# Fitting a minibinder to a tetratricopeptide repeat protein

How does a small protein grip a surface where oily side chains lie among charged ones? On this site, leucines, an isoleucine and a tryptophan share space with many acids and a few lysines. Covering the nonpolar groups can favor binding, but it may also take water away from their charged neighbors, which then need suitable partners.

The target is a tetratricopeptide repeat protein from Gammaproteobacteria, or possibly one domain of it, and the binder has 87 residues. All structures here are computed, and every effect on binding comes from calculation rather than experiment.

Target sequence: MKIKPDDCEALTYKADAVLEINEPQWAANLCQQALELDPDNGHAFYQLACAYTALQQYEEALSYLSNAIAKSDSYRDEATKDDALKALRTHPSFEEMIKNTLEDL

Starting binder: SSLSSKKLTPEQRKKLKKYVRKKVKNLGVLSEEEQEKFIAFVIDDEEEDLKEFFLSLKNKLSEEDWAEVKELFDEADKAYVEALKKQ

Each trial makes one replacement in the parent, the best binder so far.

## The middle of the binding face

What happens with E47A, in the loop before the binder's third helix? Predicted binding stays about the same. The glutamate rests against the target's Y13, and so does the alanine. This suggests that the contact needs neither the charge nor the length of glutamate. The parent keeps E47.

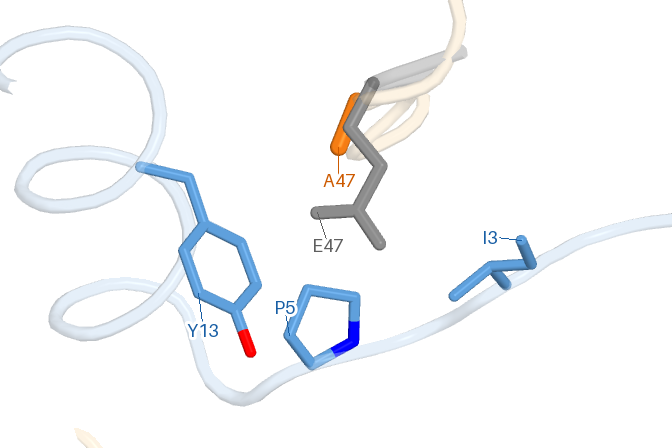
E47A near the target's I3, P5 and Y13, with the old side chain in gray, the new one in orange and target residues in blue. Dashes in these pictures mark polar contacts in a single prediction; only those that persist from model to model count as bonds in the text.

Does L50I, in the third helix, make a difference? The prediction hardly moves. Leucine lies against the target's K14 and A17, while isoleucine, which branches closer to the backbone, meets Y13 and K14. One nonpolar contact seems to stand in for another, and L50 stays.

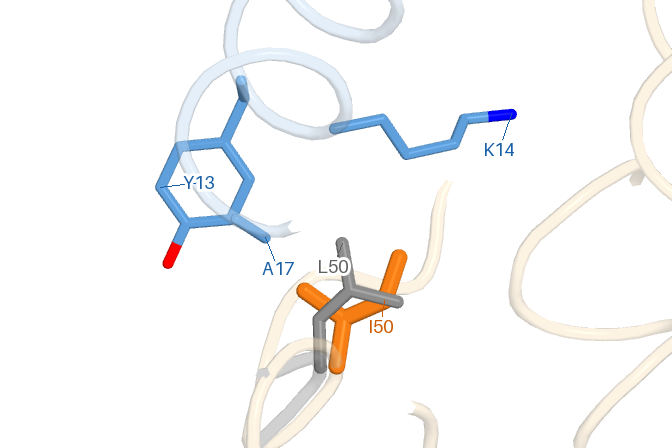
L50I with the target's Y13, K14 and A17.

How about F73I, in the fourth helix? Predicted binding is weaker. Both side chains touch the target's W26, but isoleucine lacks the broad aromatic face that probably suits a tryptophan neighbor. Elsewhere, the binder's F41 loses its backbone hydrogen bond to the target's K14, so the cost may extend beyond one position. F73 is retained.

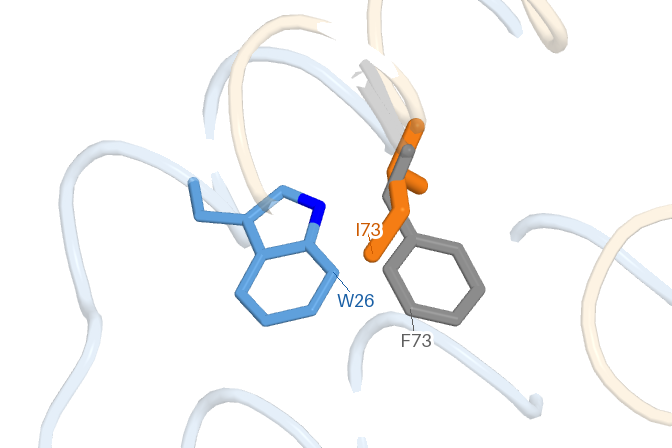
F73I beside the target's W26.

One turn along that helix, what does D77M do? It leaves predicted binding essentially unchanged. Aspartate touches the target's L11 and forms a salt bridge with K14. Methionine keeps the L11 contact but cannot pair with a charge. The binder's F73 gains contacts with the target's K14 and L30, while its N-terminal loop lets go of the target's L37. These changes may offset one another, and the parent keeps D77.

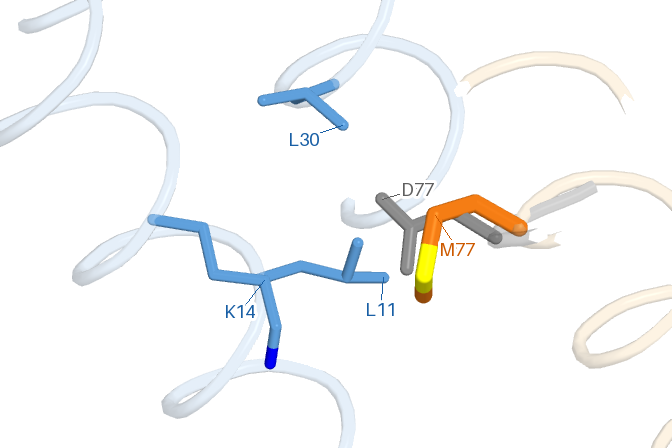
D77M among the target's L11, K14 and L30.

## Beside the target's acidic residues

What follows from K58S, in the binder's third helix? The result is weaker predicted binding. Lysine reaches across to hydrogen-bond with the backbone of the target's I21 and form a salt bridge with E23. Serine makes no lasting contact with the target, presumably because it is too short and carries no charge. K58 stays.

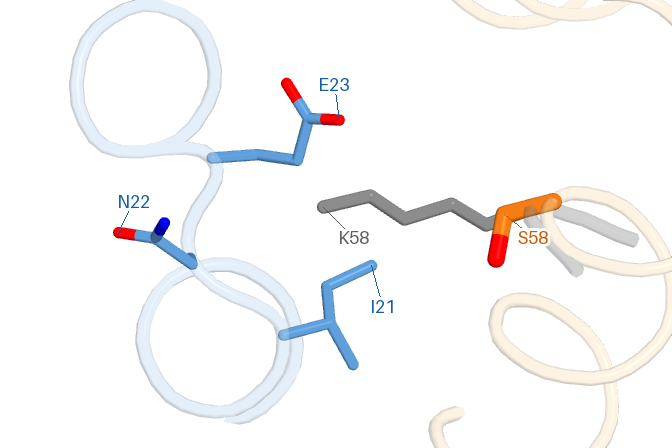
K58S with the target's I21, N22 and E23.

And D45N, in the loop after the second helix? Here predicted binding is stronger. The aspartate sits close to the target's D7, placing negative charge beside negative charge. Asparagine is nearly the same size, but its neutral amide can donate a hydrogen bond. It bonds to D7 and also settles against the target's P5 and A10. A likely repulsion has become an attraction, and the D45N design becomes the parent.

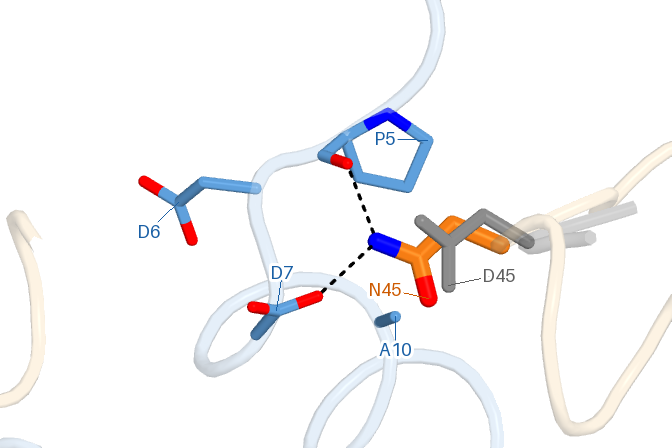
D45N with the target's P5, D6, D7 and A10.

Does K6R, in the binder's N-terminal loop, matter? There is no appreciable change in predicted binding. Lysine only grazes the target's D7, and arginine comes no more firmly into contact. Exchanging positive groups probably means little so far from a partner. The parent retains K6.

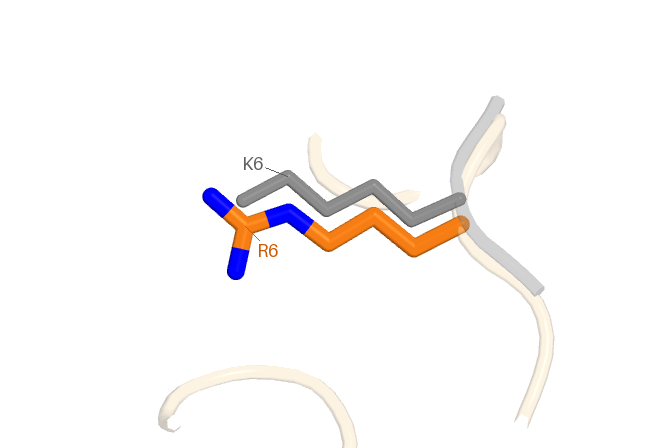
K6R, with no target residue near enough to be drawn.

What about K70M, in the fourth helix? Predicted binding weakens. Lysine lies against the target's E23 and W26 and forms a salt bridge with E23. Methionine preserves the packing without the bridge. It may be unfavorable to keep a nonpolar side chain against that acid with no charge to answer it, though one replacement cannot establish this. K70 remains.

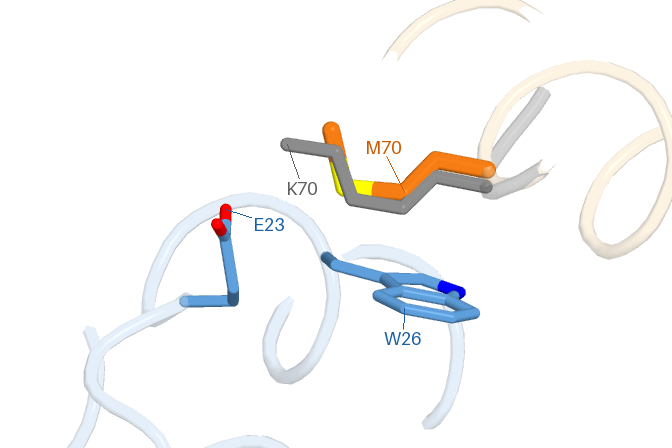
K70M beside the target's E23 and W26.

## Along the binder's helices

How does V42Y, in the second helix, fare? It gives weaker predicted binding. Valine only brushes the target's K14, whereas tyrosine contacts K14 and W26 and makes a backbone hydrogen bond to K14. Yet the binder's F41 loses its own bond to K14, and its S4 and N45 give up interactions with the target's L37 and A10, respectively. The larger ring may shift the binder, so that new contacts come at the expense of established ones. V42 is kept.

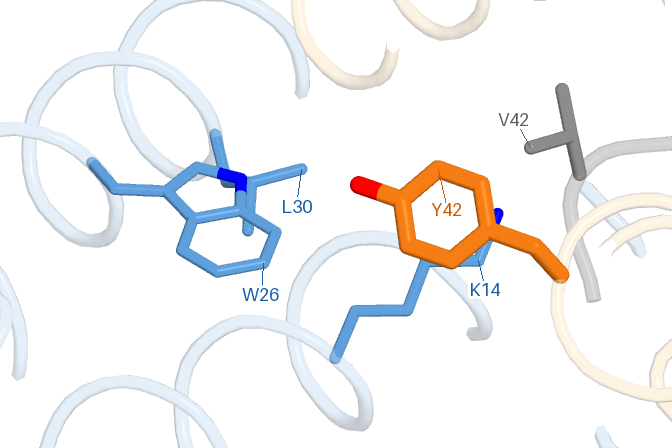
V42Y with the target's K14, W26 and L30.

What does K78Y do in the fourth helix? Predicted binding is much weaker. Lysine packs against the target's Q33, and with tyrosine that packing gives way to a backbone hydrogen bond to the same residue. Losing a flexible, positive side chain near an acidic surface could play a part, but the contacts do not explain so large a drop. The parent keeps K78.

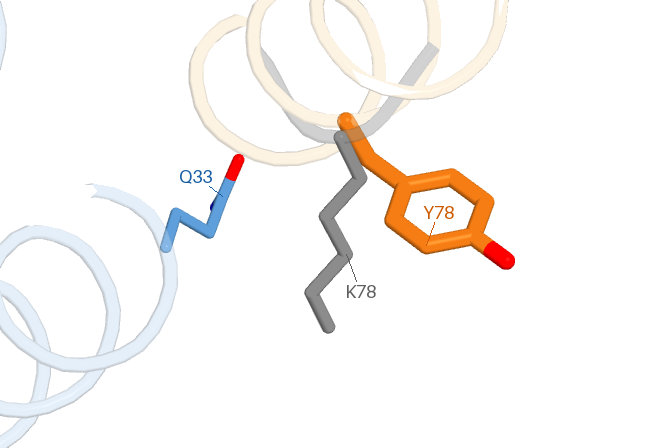
K78Y next to the target's Q33.

Back in the second helix, what comes of V42P? The replacement weakens predicted binding. Proline, like valine, scarcely reaches the target's K14. Elsewhere, the binder's N45 loses its hydrogen bond to the target's D7, and the N-terminal loop releases the target's L37. Proline constrains the backbone and lacks the amide hydrogen a helix uses, so it may, like tyrosine, disturb how neighboring residues meet the target. Valine stays.

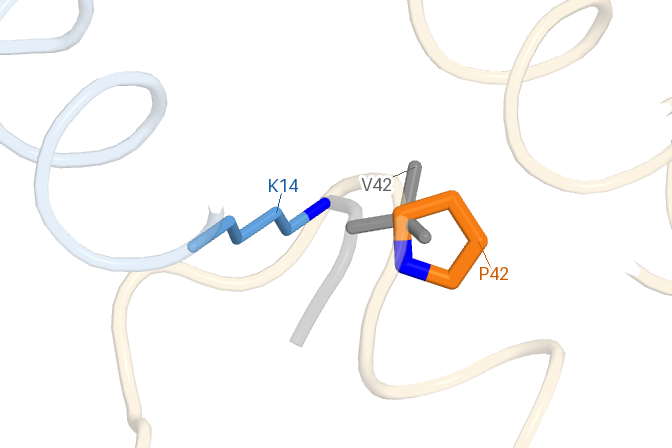
V42P near the target's K14.

Is anything altered by L55M, in the third helix? Predicted binding holds about level. Leucine and methionine both rest on the target's I21, which appears to accept either a branched or an unbranched nonpolar partner. L55 is retained.

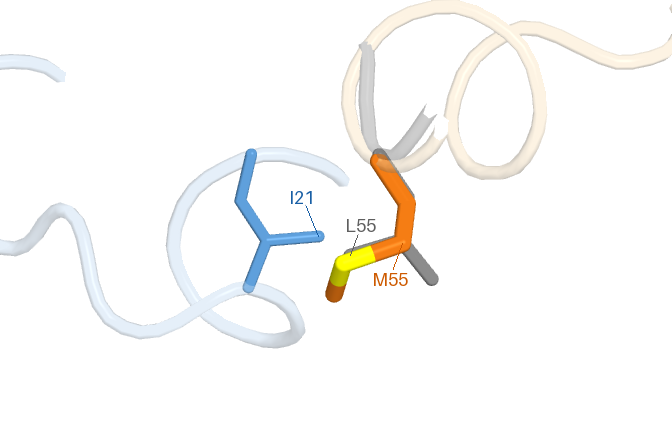
L55M beside the target's I21.

What is the effect of W66H, in the fourth helix? Binding is predicted to be weaker. Tryptophan spreads across the target's I21, E23 and W26 and donates a hydrogen bond to E23. Histidine also has a ring nitrogen that can donate, but it makes only a glancing contact with E23. The smaller ring apparently cannot span this patch, and W66 stays.

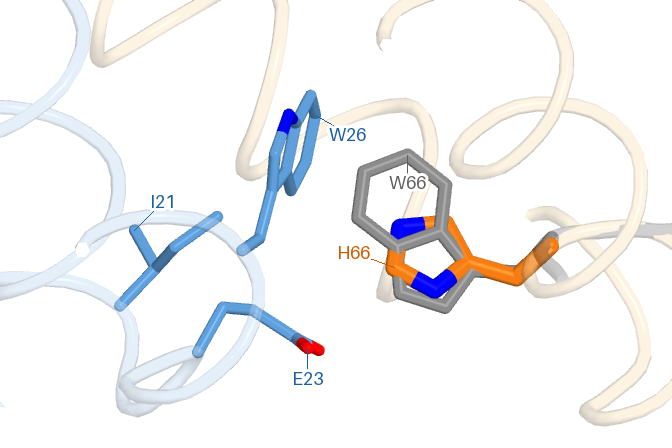
W66H with the target's I21, E23 and W26.

Further along that helix, how does D77S turn out? Predicted binding strengthens. Serine gives up the aspartate's contact with the target's L11 and its salt bridge with K14, and hydrogen-bonds to Q33 instead. The target's K14 gains hydrogen bonds from the binder's N45 and the backbone of V42, although the binder's L50 loses its packing on K14 and A17.

Methionine also removed this salt bridge, on an earlier parent, with no predicted gain, so removing the charge is probably not the whole explanation. A small polar side chain may both engage the target's Q33 and leave room for K14 to find other partners. This design, carrying D45N/D77S, becomes the parent.

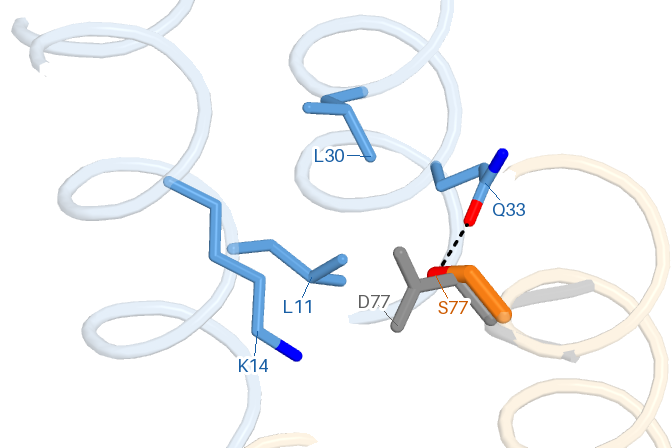
D77S among the target's L11, K14, L30 and Q33.

## Around the edges of the interface

Where does K70V, in the fourth helix, leave the binder? Its predicted binding is about equal to the parent's. Valine keeps the contact with the target's W26 but loses both the packing and the salt bridge with E23. The bridge therefore seems dispensable in this parent. Valine may escape methionine's penalty by staying clear of the acid, but the two trials have different parents, so that reading is uncertain. K70 is kept.

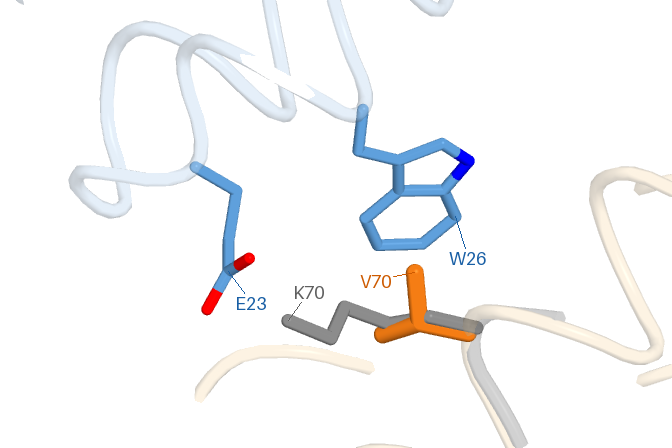
K70V with the target's E23 and W26.

What happens with S4M, near the binder's N terminus? Little changes in predicted binding. Serine touches the target's L37, and their backbones share a hydrogen bond. Methionine loses both interactions and lies against the target's D38 instead. This loop seems able to rest in more than one way, and S4 stays.

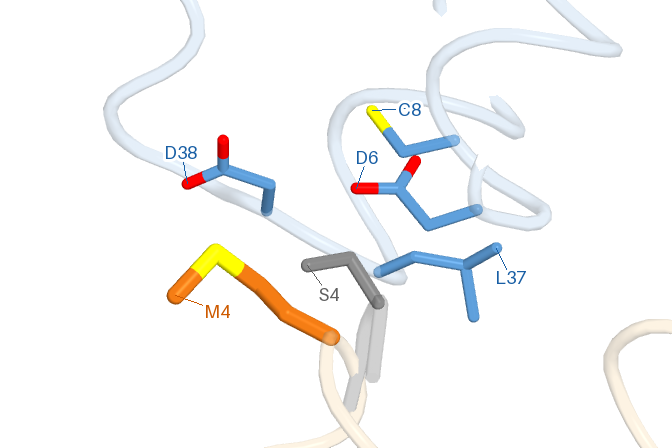
S4M near the target's D6, C8, L37 and D38.

In the same loop, what about K7M? Predicted binding is much as before. The binder's lysine hardly meets the target's D7, while methionine finds the target's K4. Meanwhile, the binder's L3 and F73 lose contacts with the target's L37 and L30, respectively, perhaps cancelling any benefit. The parent keeps K7.

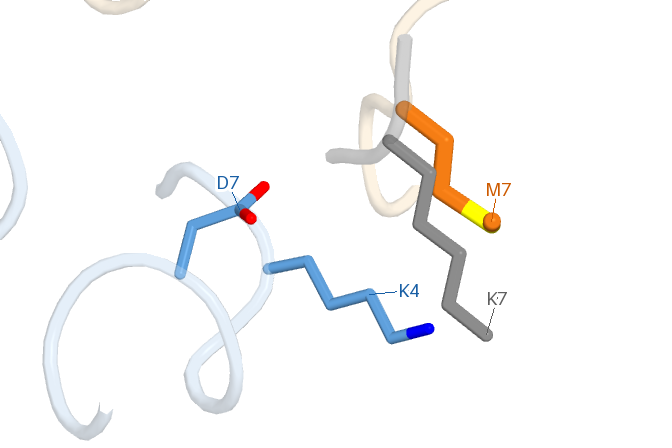
K7M with the target's K4 and D7.

How does K51F, in the third helix, compare? It is neither clearly stronger nor weaker in predicted binding. Both side chains lie against the target's E20 and I21, but only lysine forms a salt bridge with E20. The binder's L50 gains packing on the target's Y13, K14 and A17, which may compensate. K51 remains.

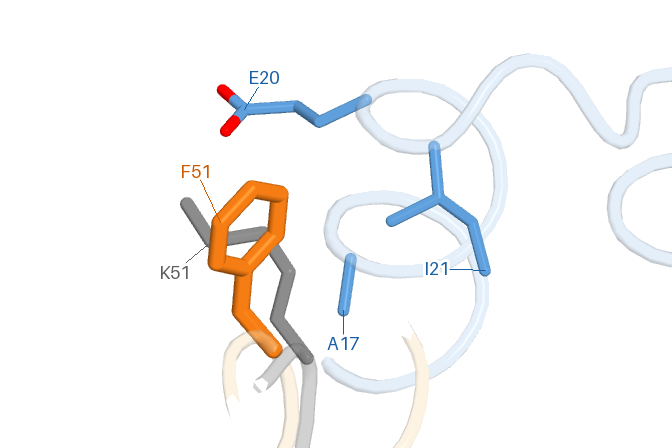
K51F with the target's A17, E20 and I21.

## What this target asks of a binder

The best design overall carries D45N/D77S. Its predicted binding is much stronger than that of the starting binder, and its interface is modelled with confidence.

Final binder: SSLSSKKLTPEQRKKLKKYVRKKVKNLGVLSEEEQEKFIAFVIDNEEEDLKEFFLSLKNKLSEEDWAEVKELFDEASKAYVEALKKQ

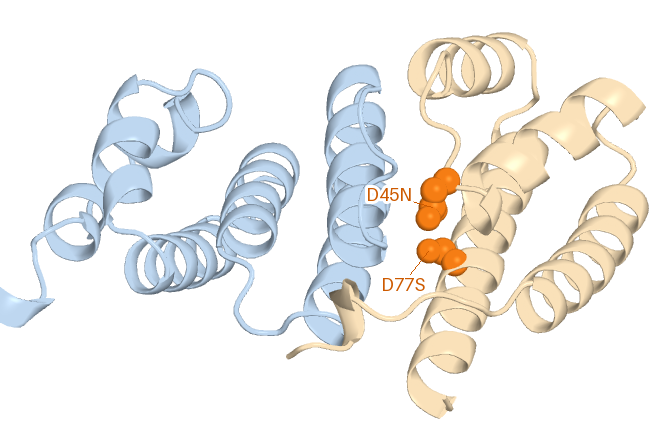
The final complex, with the target in pale blue, the binder in pale orange and the side chains that differ from the start as orange spheres.

The predictions favor large aromatic side chains around the target's W26: the binder's W66, which also reaches I21 and E23, and F73. They favor a long, positive side chain at binder position 58, facing the target's E23, and lysine over tyrosine at 78, against Q33. Neutral polar groups suit two other binder positions, with asparagine at 45 bonding to the target's D7 and K14, and serine at 77 bonding to Q33. The binder's F54, Y80, V81, L84 and K85 also line the modelled interface, though no trial tests them.

There is more freedom at binder positions 4, 6, 7, 47, 50, 51 and 55, where the replacements tried make little predicted difference. The predictions argue against an acid at 45, smaller side chains at 58, 66 or 73, tyrosine or proline at 42, tyrosine at 78, and methionine at 70, where valine is tolerated. A salt bridge can be valuable or expendable on this surface, so judge each by what its side chain and its neighbors would do without it.